Interviewer: The surface this antibody Fv covers is mostly helical and includes the C-terminal stretch of its target, a bacterial helix-hairpin-helix domain-containing protein.

The target sequence is: MPFSTTERQALLSLKGVGPKVIERLEQLGFHSLADLKNSTVDDITQQAASMVGSTCWKNSPQAKAAIANVLALASTLSLR

The starting design is: VH: QVQLQESGPGLVKPSQTLSLTCSFSGFSLTTPYLAVGWIRQPSGKGLEWLAYITRNGSTRYNPSLKSRLTISKDTSKNQVSLKITSVTAADTAVYFCARIALASLDYWGQGTLVTVSS VL: DIQMTQSTSSLSASVGDRVTITCRASQRISKLVAWYQQKPGKAVKLLIYYASVLQSGVPSRFSGSGSGTDYTLTISSLQQEDFATYFCQQLSNYSITFGQGTKLEIK

Backbone model:
């Protein structure tokens, strides 16, 4: 299932987060910001690297920063 | 370009209610996970968070001041207001409004000085 | 309520120095920690959020780190324009608290 329209809009507003980042998160089984609440940058970038068969996600400072923004957003659910 | 600007009375007498307005541009409170908050700073002292309000109207207050604070918004005017009742000299400070995104205050107003004096 | 403590209120340093400012939380907190720079006559500026993410437009000599209770802001090579007051901030349980501030002064 994809992220909701509201969550997708919020995700797309984050620096470094475009449709490909969102698609990767959905492919890893994340369907909402609540699903991400207890995740870490390292966990997500390692899962993405394993899924695509490449270390680019694991080693990219840009990918790590994008995922940090996603996790910061997920951690601020209380501001809804 | 995101901008916030505070307006307030400058001088307030003790026991009165202090009213502040934050006018902002470059964003609106229709975006999820954004909020606008108020912070104050007495002369030569640190920063103290007062309150914030979200697009859905959820409000949060500094627990030590909660009984005296009311935050509200007017989404169509891009304004957020704060009232502080029963003011004393301890409420003399520079008051800032700021946008809250990703649990941080990414844009601040310039601040407005409020002095509580007889 | 969670307290953020900046034990150093004032710090003297010279241009080119490496400076570290520490902030300690009264209990373990998430990485929802931010750092701010304040100069007289200027709007307060966000430097770092989520403990370590650099805000857009902030020079790369600024960095943040930490987890649990201990968080740091580092300026790797101090510039003339970096003399200012620095605050840490956290958000947890819907509440925001700031450290007391550390004034960075020219030696």
């Amino acid at each position: 299932m994809p992220f909701s329209t509201t969550e997708r809009q919020a995700l797309l507003s984050l620096k470094g987060v475009g449709p490909k980042v969102i698609e990767r998160l959905e492919q890893l089984g994340f369907h909402s910001l609540a699903d991400l609440k207890n995740s870490t940058v390292d966990d997500i970038t390692q899962q993405a690297a394993s899924m695509v068969g490449s270390t680019c996600w694991k080693n990219s400072p840009q990918a790590k920063a994008a995922i940090a923004n996603v996790l910061a957003l997920a951690s601020t659910l209380s501001l809804r | 370009q995101v901008q916030l600007q505070e307006s307030g009375p400058g001088l307030v007498k003790p026991s009165q209610t202090l009213s502040l307005t934050c006018s902002f541009s470059g964003f609106s409170l229709t975006t999820p996970y954004l909020a606008v908050g108020w912070i104050r700073q007495p002369s030569g002292k640190g920063l103290e968070w007062l309150a914030y309000i979200t697009r859905n109207g959820s409000t949060r207050y500094n627990p030590s001041l909660k009984s005296r604070l009311t935050i509200s918004k007017d989404t169509s005017k891009n304004q957020v207001s704060l009232k502080i009742t029963s003011v004393t000299a301890a409420d003399t400070a520079v008051y800032f409004c700021a946008r809250i995104a990703l649990a941080s205050l990414d844009y601040w107003g310039q601040g407005t000085l409020v002095t509580v004096s007889s | 309520d969670i307290q953020m403590t900046q034990s150093t209120s004032s710090l003297s340093a010279s241009v080119g120095d490496r400076v570290t400012i520490t902030c300690r939380a009264s209990q373990r907190i998430s990485k929802l920690v931010a750092w701010y720079q304040q100069k007289p006559g200027k709007a307060v500026k966000l430097l770092i959020y989520y403990a370590s993410v650099l805000q857009s437009g902030v020079p790369s000599r600024f960095s943040g780190s930490g987890s649990g209770t201990d968080y740091t802001l580092t300026i790797s090579s101090l510039q003339q324009e970096d003399f200012a007051t620095y605050f840490c901030q956290q958000l947890s349980n819907y509440s925001i608290t700031f450290g007391q501030g550390t004034k960075l002064e020219i030696k």

Numbering is sequential along each chain, rather than by an antibody scheme. How do the two meet?

Designer: All structures and binding changes here are computed, not measured. Heavy Y33 and heavy L102 lie against mostly nonpolar target residues, CDR-H2 meets target L79, and the light chain runs along the last helix. Each variant is compared with the template, meaning the best design so far.

Interviewer: Say we put light Y50F into the binder. Gain, loss, or no real change in binding?

Designer: A predicted loss. This CDR-L2 tyrosine rests against target L71 and A72. Phenylalanine keeps the ring, which suggests that the hydroxyl matters, but the variant has no reliable pose to show why.

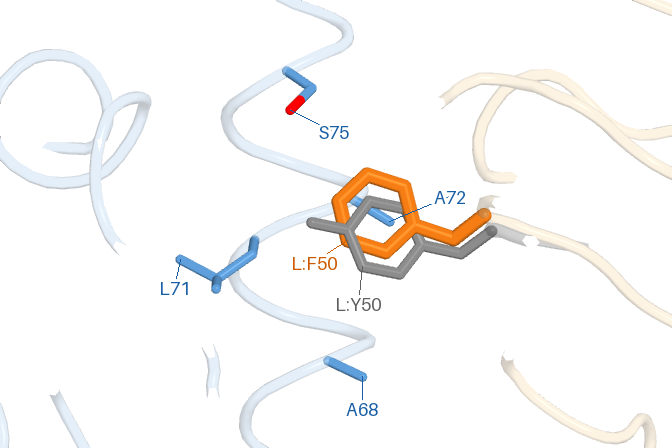
Light Y50F, with the old side chain in gray, the new one in orange, and target A68, L71, A72 and S75 in blue. Each close-up shows one of several predicted models, with close polar atoms joined by dashes; only those that persist from model to model count as bonds in the text.

Interviewer: Heavy L102S: keep or toss?

Designer: Toss; predicted binding is far worse. The CDR-H3 leucine nestles against target L14, A72 and L73. Small, polar serine probably leaves that hydrophobic patch uncovered, though the resulting arrangement is uncertain.

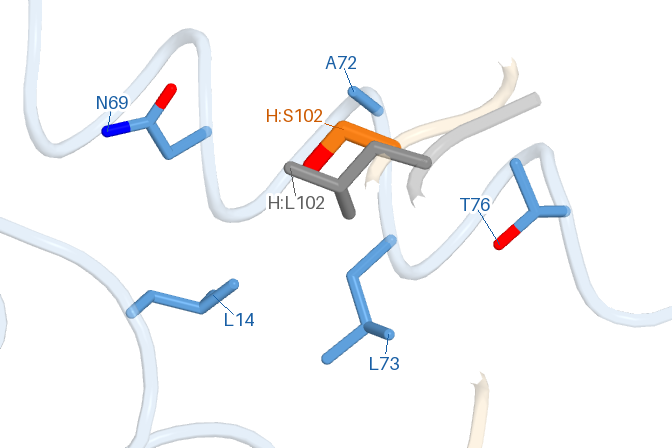
Heavy L102S beside target L14, A72 and L73.

Interviewer: With heavy S58T, heavy A103G and light Y49N together, would the binder hold on more firmly?

Designer: No, far less firmly, by prediction. In the template, heavy S58 in CDR-H2 grazes target R80, heavy A103 in CDR-H3 grazes target T76, and light Y49, a framework residue, hydrogen-bonds to target N69. Losing that bond is a plausible cause, but with three substitutions and no dependable structure, none can be singled out.

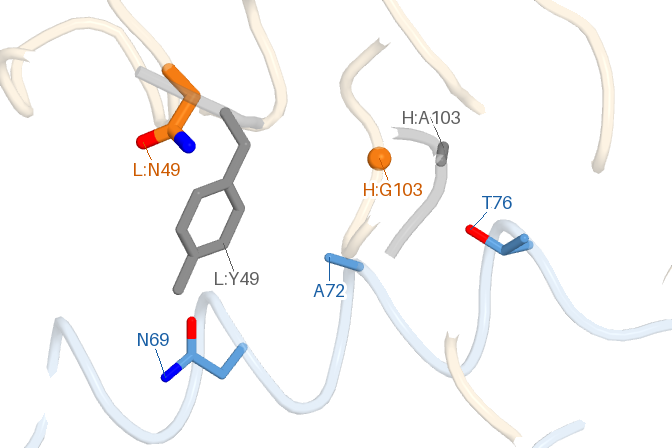
Light Y49N and heavy A103G with target N69, A72 and T76.

Interviewer: Does light Y49Q alone compromise binding relative to the template?

Designer: Yes, severely, in the prediction. Glutamine can form hydrogen bonds, but it may lack the reach and rigidity with which tyrosine meets target N69. Its own contacts cannot be assigned with confidence.

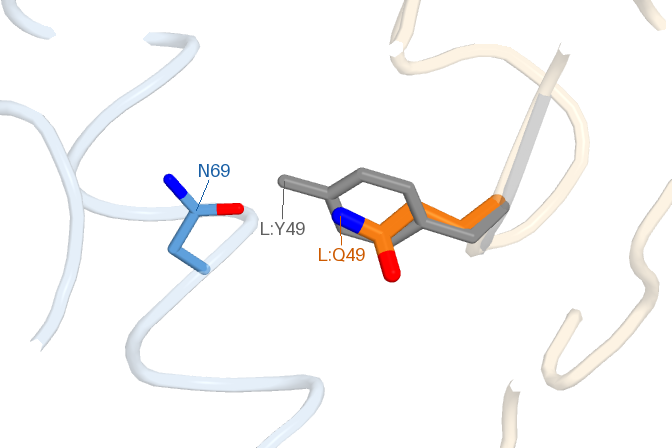
Light Y49Q, laid onto the template's pose, near target N69.

Interviewer: Suppose we introduce heavy Y33L. Does binding rise, fall or stay level?

Designer: It is predicted to fall sharply. This CDR-H1 tyrosine spans target A10, L33, L73, L77 and R80, whereas the leucine variant finds no convincing placement. Hydrophobicity alone seems insufficient without the breadth of a ring.

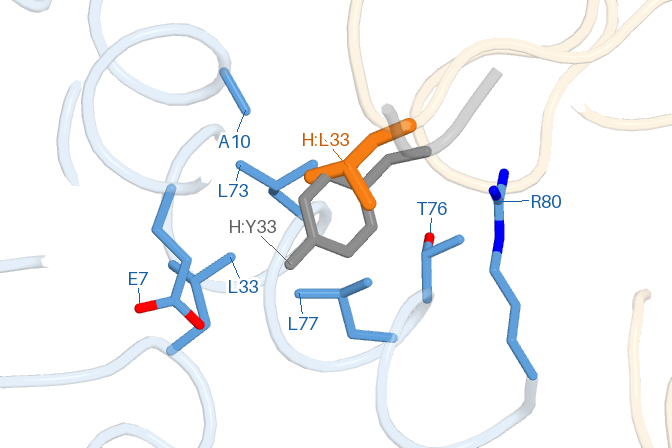
Heavy Y33L among target A10, L33, L73, L77 and R80.

Interviewer: Is heavy L102R one to keep or to toss?

Designer: Toss; modelled binding is much worse, with no trustworthy pose. Arginine would bring a long, charged side chain to target L14, A72 and L73, whose side chains offer nothing to compensate for burying a charge.

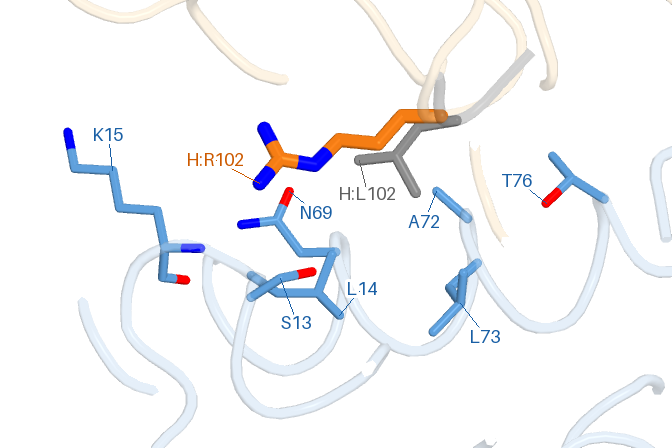
Heavy L102R, overlaid on the template's pose, near target L14, K15, A72 and L73.

Interviewer: Would light Y94T give a firmer hold?

Designer: Yes, a firmer one is predicted, and this becomes the template. The CDR-L3 tyrosine lies against target S78, while threonine only brushes it. Less contact does not explain the gain, though the bulky ring appears unnecessary here.

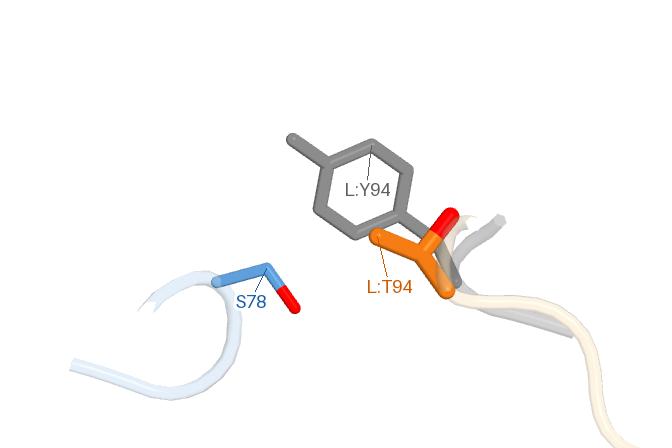
Light Y94T beside target S78.

Interviewer: Does heavy L102I weaken binding compared with that template?

Designer: Yes, it is expected to. Isoleucine retains the contacts with target L14 and A72 but loses L73. It matches leucine in size and hydrophobicity while branching closer to the backbone, so shape seems to count too.

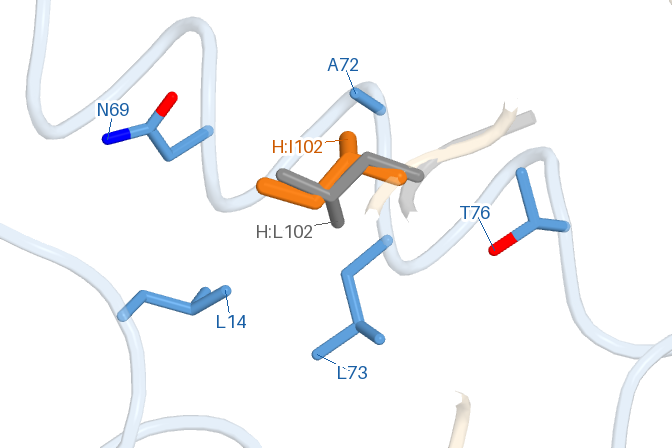
Heavy L102I with target L14, A72 and L73.

Interviewer: Say we make heavy Y33N. Gain, loss or little difference?

Designer: A large predicted loss, and the binder's position becomes unclear. Asparagine is short and polar, so it probably cannot replace the ring against target A10 and the neighbouring leucines.

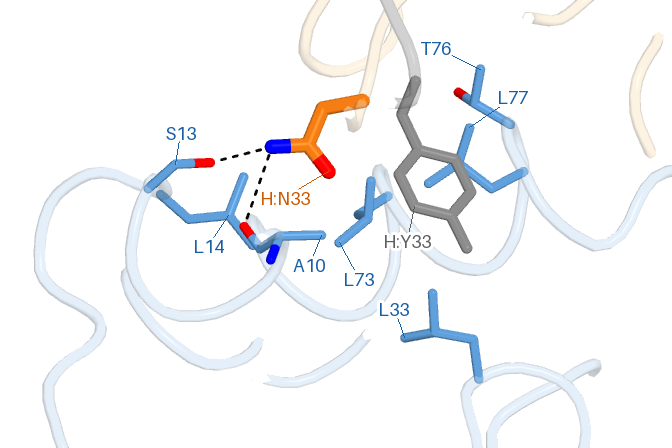
Heavy Y33N with target A10, L33, L73 and L77.

Interviewer: Heavy P32N, light L32V and light S56R as a set: keep or toss?

Designer: Toss; computed binding drops steeply. Beforehand, heavy P32 in CDR-H1 touches target T6, light L32 in CDR-L1 leans on target S75, and light S56 in CDR-L2 hydrogen-bonds to target K15. Arginine might repel that lysine, and removing proline might loosen its loop, but there is no reliable new pose and the effects cannot be separated.

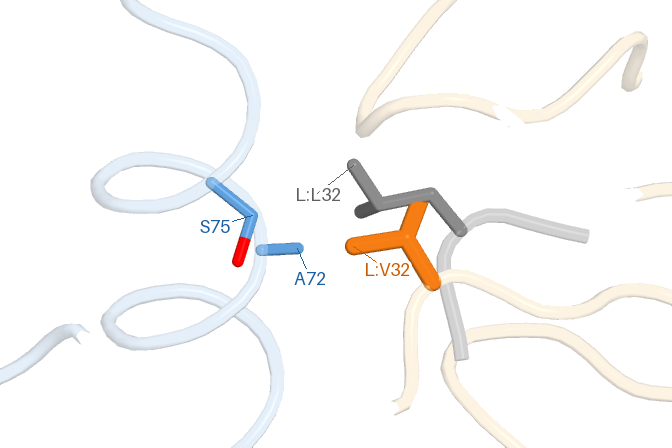
Light L32V near target A72 and S75.

Interviewer: Would the binder grip more tightly with heavy N56D?

Designer: No, the predicted grip is about the same, so the template keeps asparagine. Both side chains only skim target R80 from this CDR-H2 position. A negative charge merely near an arginine seems to add little.

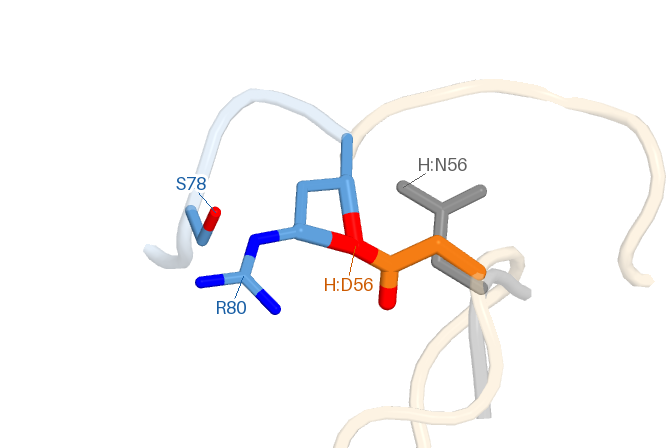
Heavy N56D near target S78 and R80.

Interviewer: Does heavy R55D compromise binding?

Designer: No, it is a large predicted improvement, and it is carried forward. The CDR-H2 arginine scarcely reaches target T6, whereas aspartate forms a salt bridge with target R80. Heavy N56 and S58 now also settle against that arginine, and light L91 regains its starting contact with target L79. Reversing the charge probably replaces repulsion with attraction and helps seat the end of the target chain.

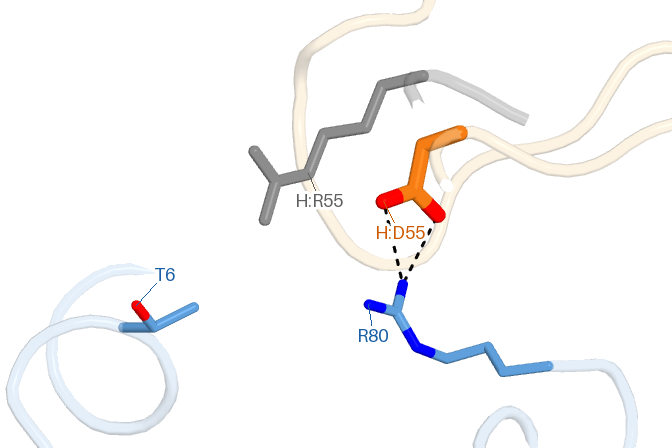
Heavy R55D with target T6 and R80.

Interviewer: Suppose we combine heavy Y52M, heavy D55Q and heavy L102N. Gain, loss or no real change?

Designer: A large loss is predicted, with no clear binding arrangement. In the template, heavy Y52 in CDR-H2 lies against target L79, heavy D55 pairs with target R80, and heavy L102 covers target L14, A72 and L73. The variant removes a ring, a charge and a hydrophobic side chain at once, and any of these could contribute.

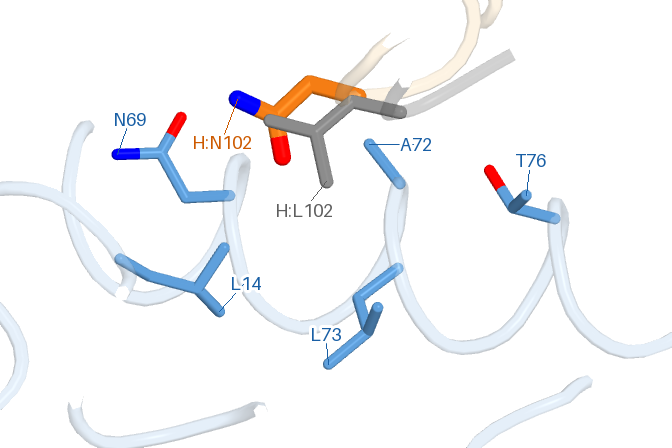
Heavy L102N beside target L14, A72 and L73.

Interviewer: Light Y50D: keep it or discard it?

Designer: Discard it; predicted binding is far weaker. In this template the tyrosine covers target A68, L71 and A72, and aspartate retains only A72. A short, charged group seems poorly suited to that nonpolar face. Elsewhere, heavy P32 picks up target Q9 and light V53 picks up target A68, but heavy Y52 and T54 lose their packing with target L79, as does heavy S58 with target R80. That suggests a shift across the interface.

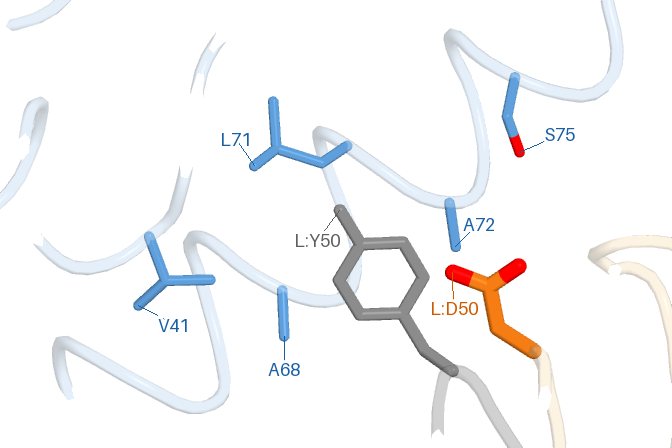
Light Y50D with target A68, L71, A72 and S75.

Interviewer: Given heavy S58T, light L32S and light L91A, would the binder hold the target more firmly?

Designer: Yes, more firmly by prediction, and all three enter the template. Light S32 hydrogen-bonds to target S75, where leucine simply rested against it. Heavy T58 stays against target R80 but lacks serine's hydrogen bond to its backbone. In CDR-L3, light A91 only grazes target S78 and L79, giving up leucine's closer contact with L79. Meanwhile, heavy Y52 gains a hydrogen bond to the target L79 backbone, and heavy T54 loses its packing there. The new hydrogen bonds may outweigh the losses, but the credit belongs to the set.

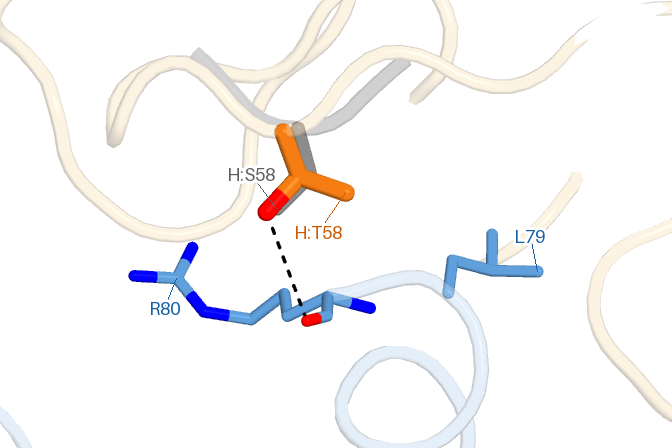
Heavy S58T beside target L79 and R80.

Interviewer: Do heavy Y33F, heavy T54V and heavy D55R together compromise binding relative to the template?

Designer: Yes, modelled binding is worse, so the template stands. Heavy F33 keeps target A10, L33 and L73, exchanging R80 for E7. Heavy V54, like threonine, hardly meets target L79. Heavy R55 loses the salt bridge and finds no steady partner, and heavy N56 and T58 lose their packing with target R80, although heavy R60 gains a hydrogen bond to its backbone. The charge reversal is a likely contributor, given the opposite substitution's effect alone, but the other two are not isolated.

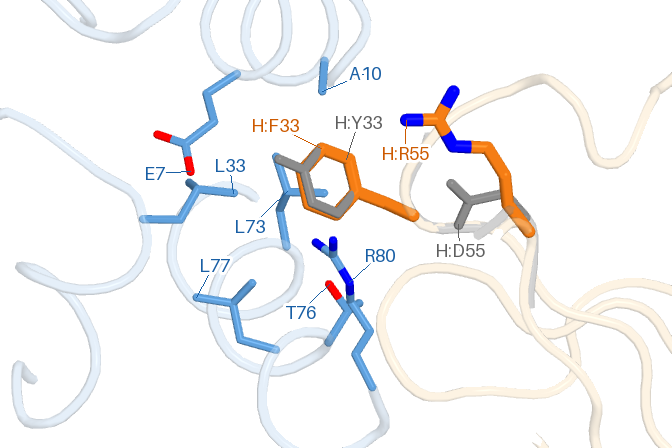
Heavy Y33F and heavy D55R with target E7, A10, L33, L73 and R80.

Interviewer: Which design comes out best overall?

Designer: The one carrying heavy R55D and S58T with light L32S, L91A and Y94T. It is predicted to bind far better than the start, and its interface is modelled with confidence.

Its sequence is: VH: QVQLQESGPGLVKPSQTLSLTCSFSGFSLTTPYLAVGWIRQPSGKGLEWLAYITDNGTTRYNPSLKSRLTISKDTSKNQVSLKITSVTAADTAVYFCARIALASLDYWGQGTLVTVSS VL: DIQMTQSTSSLSASVGDRVTITCRASQRISKSVAWYQQKPGKAVKLLIYYASVLQSGVPSRFSGSGSGTDYTLTISSLQQEDFATYFCQQASNTSITFGQGTKLEIK

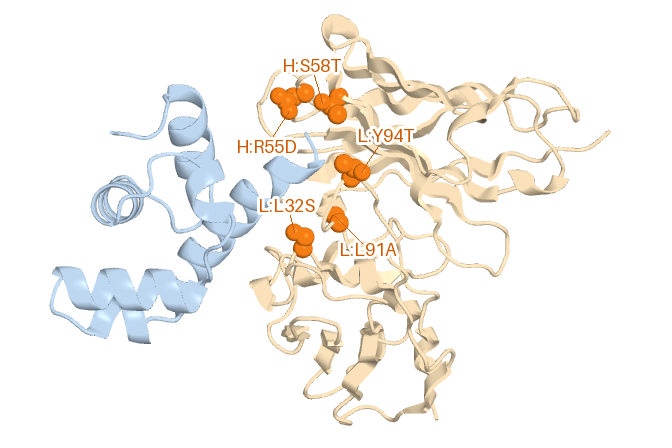
The whole final complex, with the target in pale blue, the binder in pale orange, and side chains that differ from the start as orange spheres.

Interviewer: What does this target want from a binder, then?

Designer: The predictions favor well-fitted cover for its nonpolar surface. That means a broad ring at heavy 33, where tyrosine far outperforms leucine and asparagine, and leucine at heavy 102, where even isoleucine falls short. They also favor tyrosine at light 49, reaching target N69, and at light 50, lying across target A68, L71 and A72.

At target R80, they favor aspartate at heavy 55, placed to form a salt bridge; the same charge at heavy 56 makes no real difference. Smaller side chains suit parts of the light chain: threonine at light 94, and serine at light 32 with alanine at light 91 when accompanied by heavy T58. They disfavor polar or charged residues at heavy 102, arginine at heavy 55, phenylalanine at light 50, and giving up the rings at heavy 33, light 49 or light 50.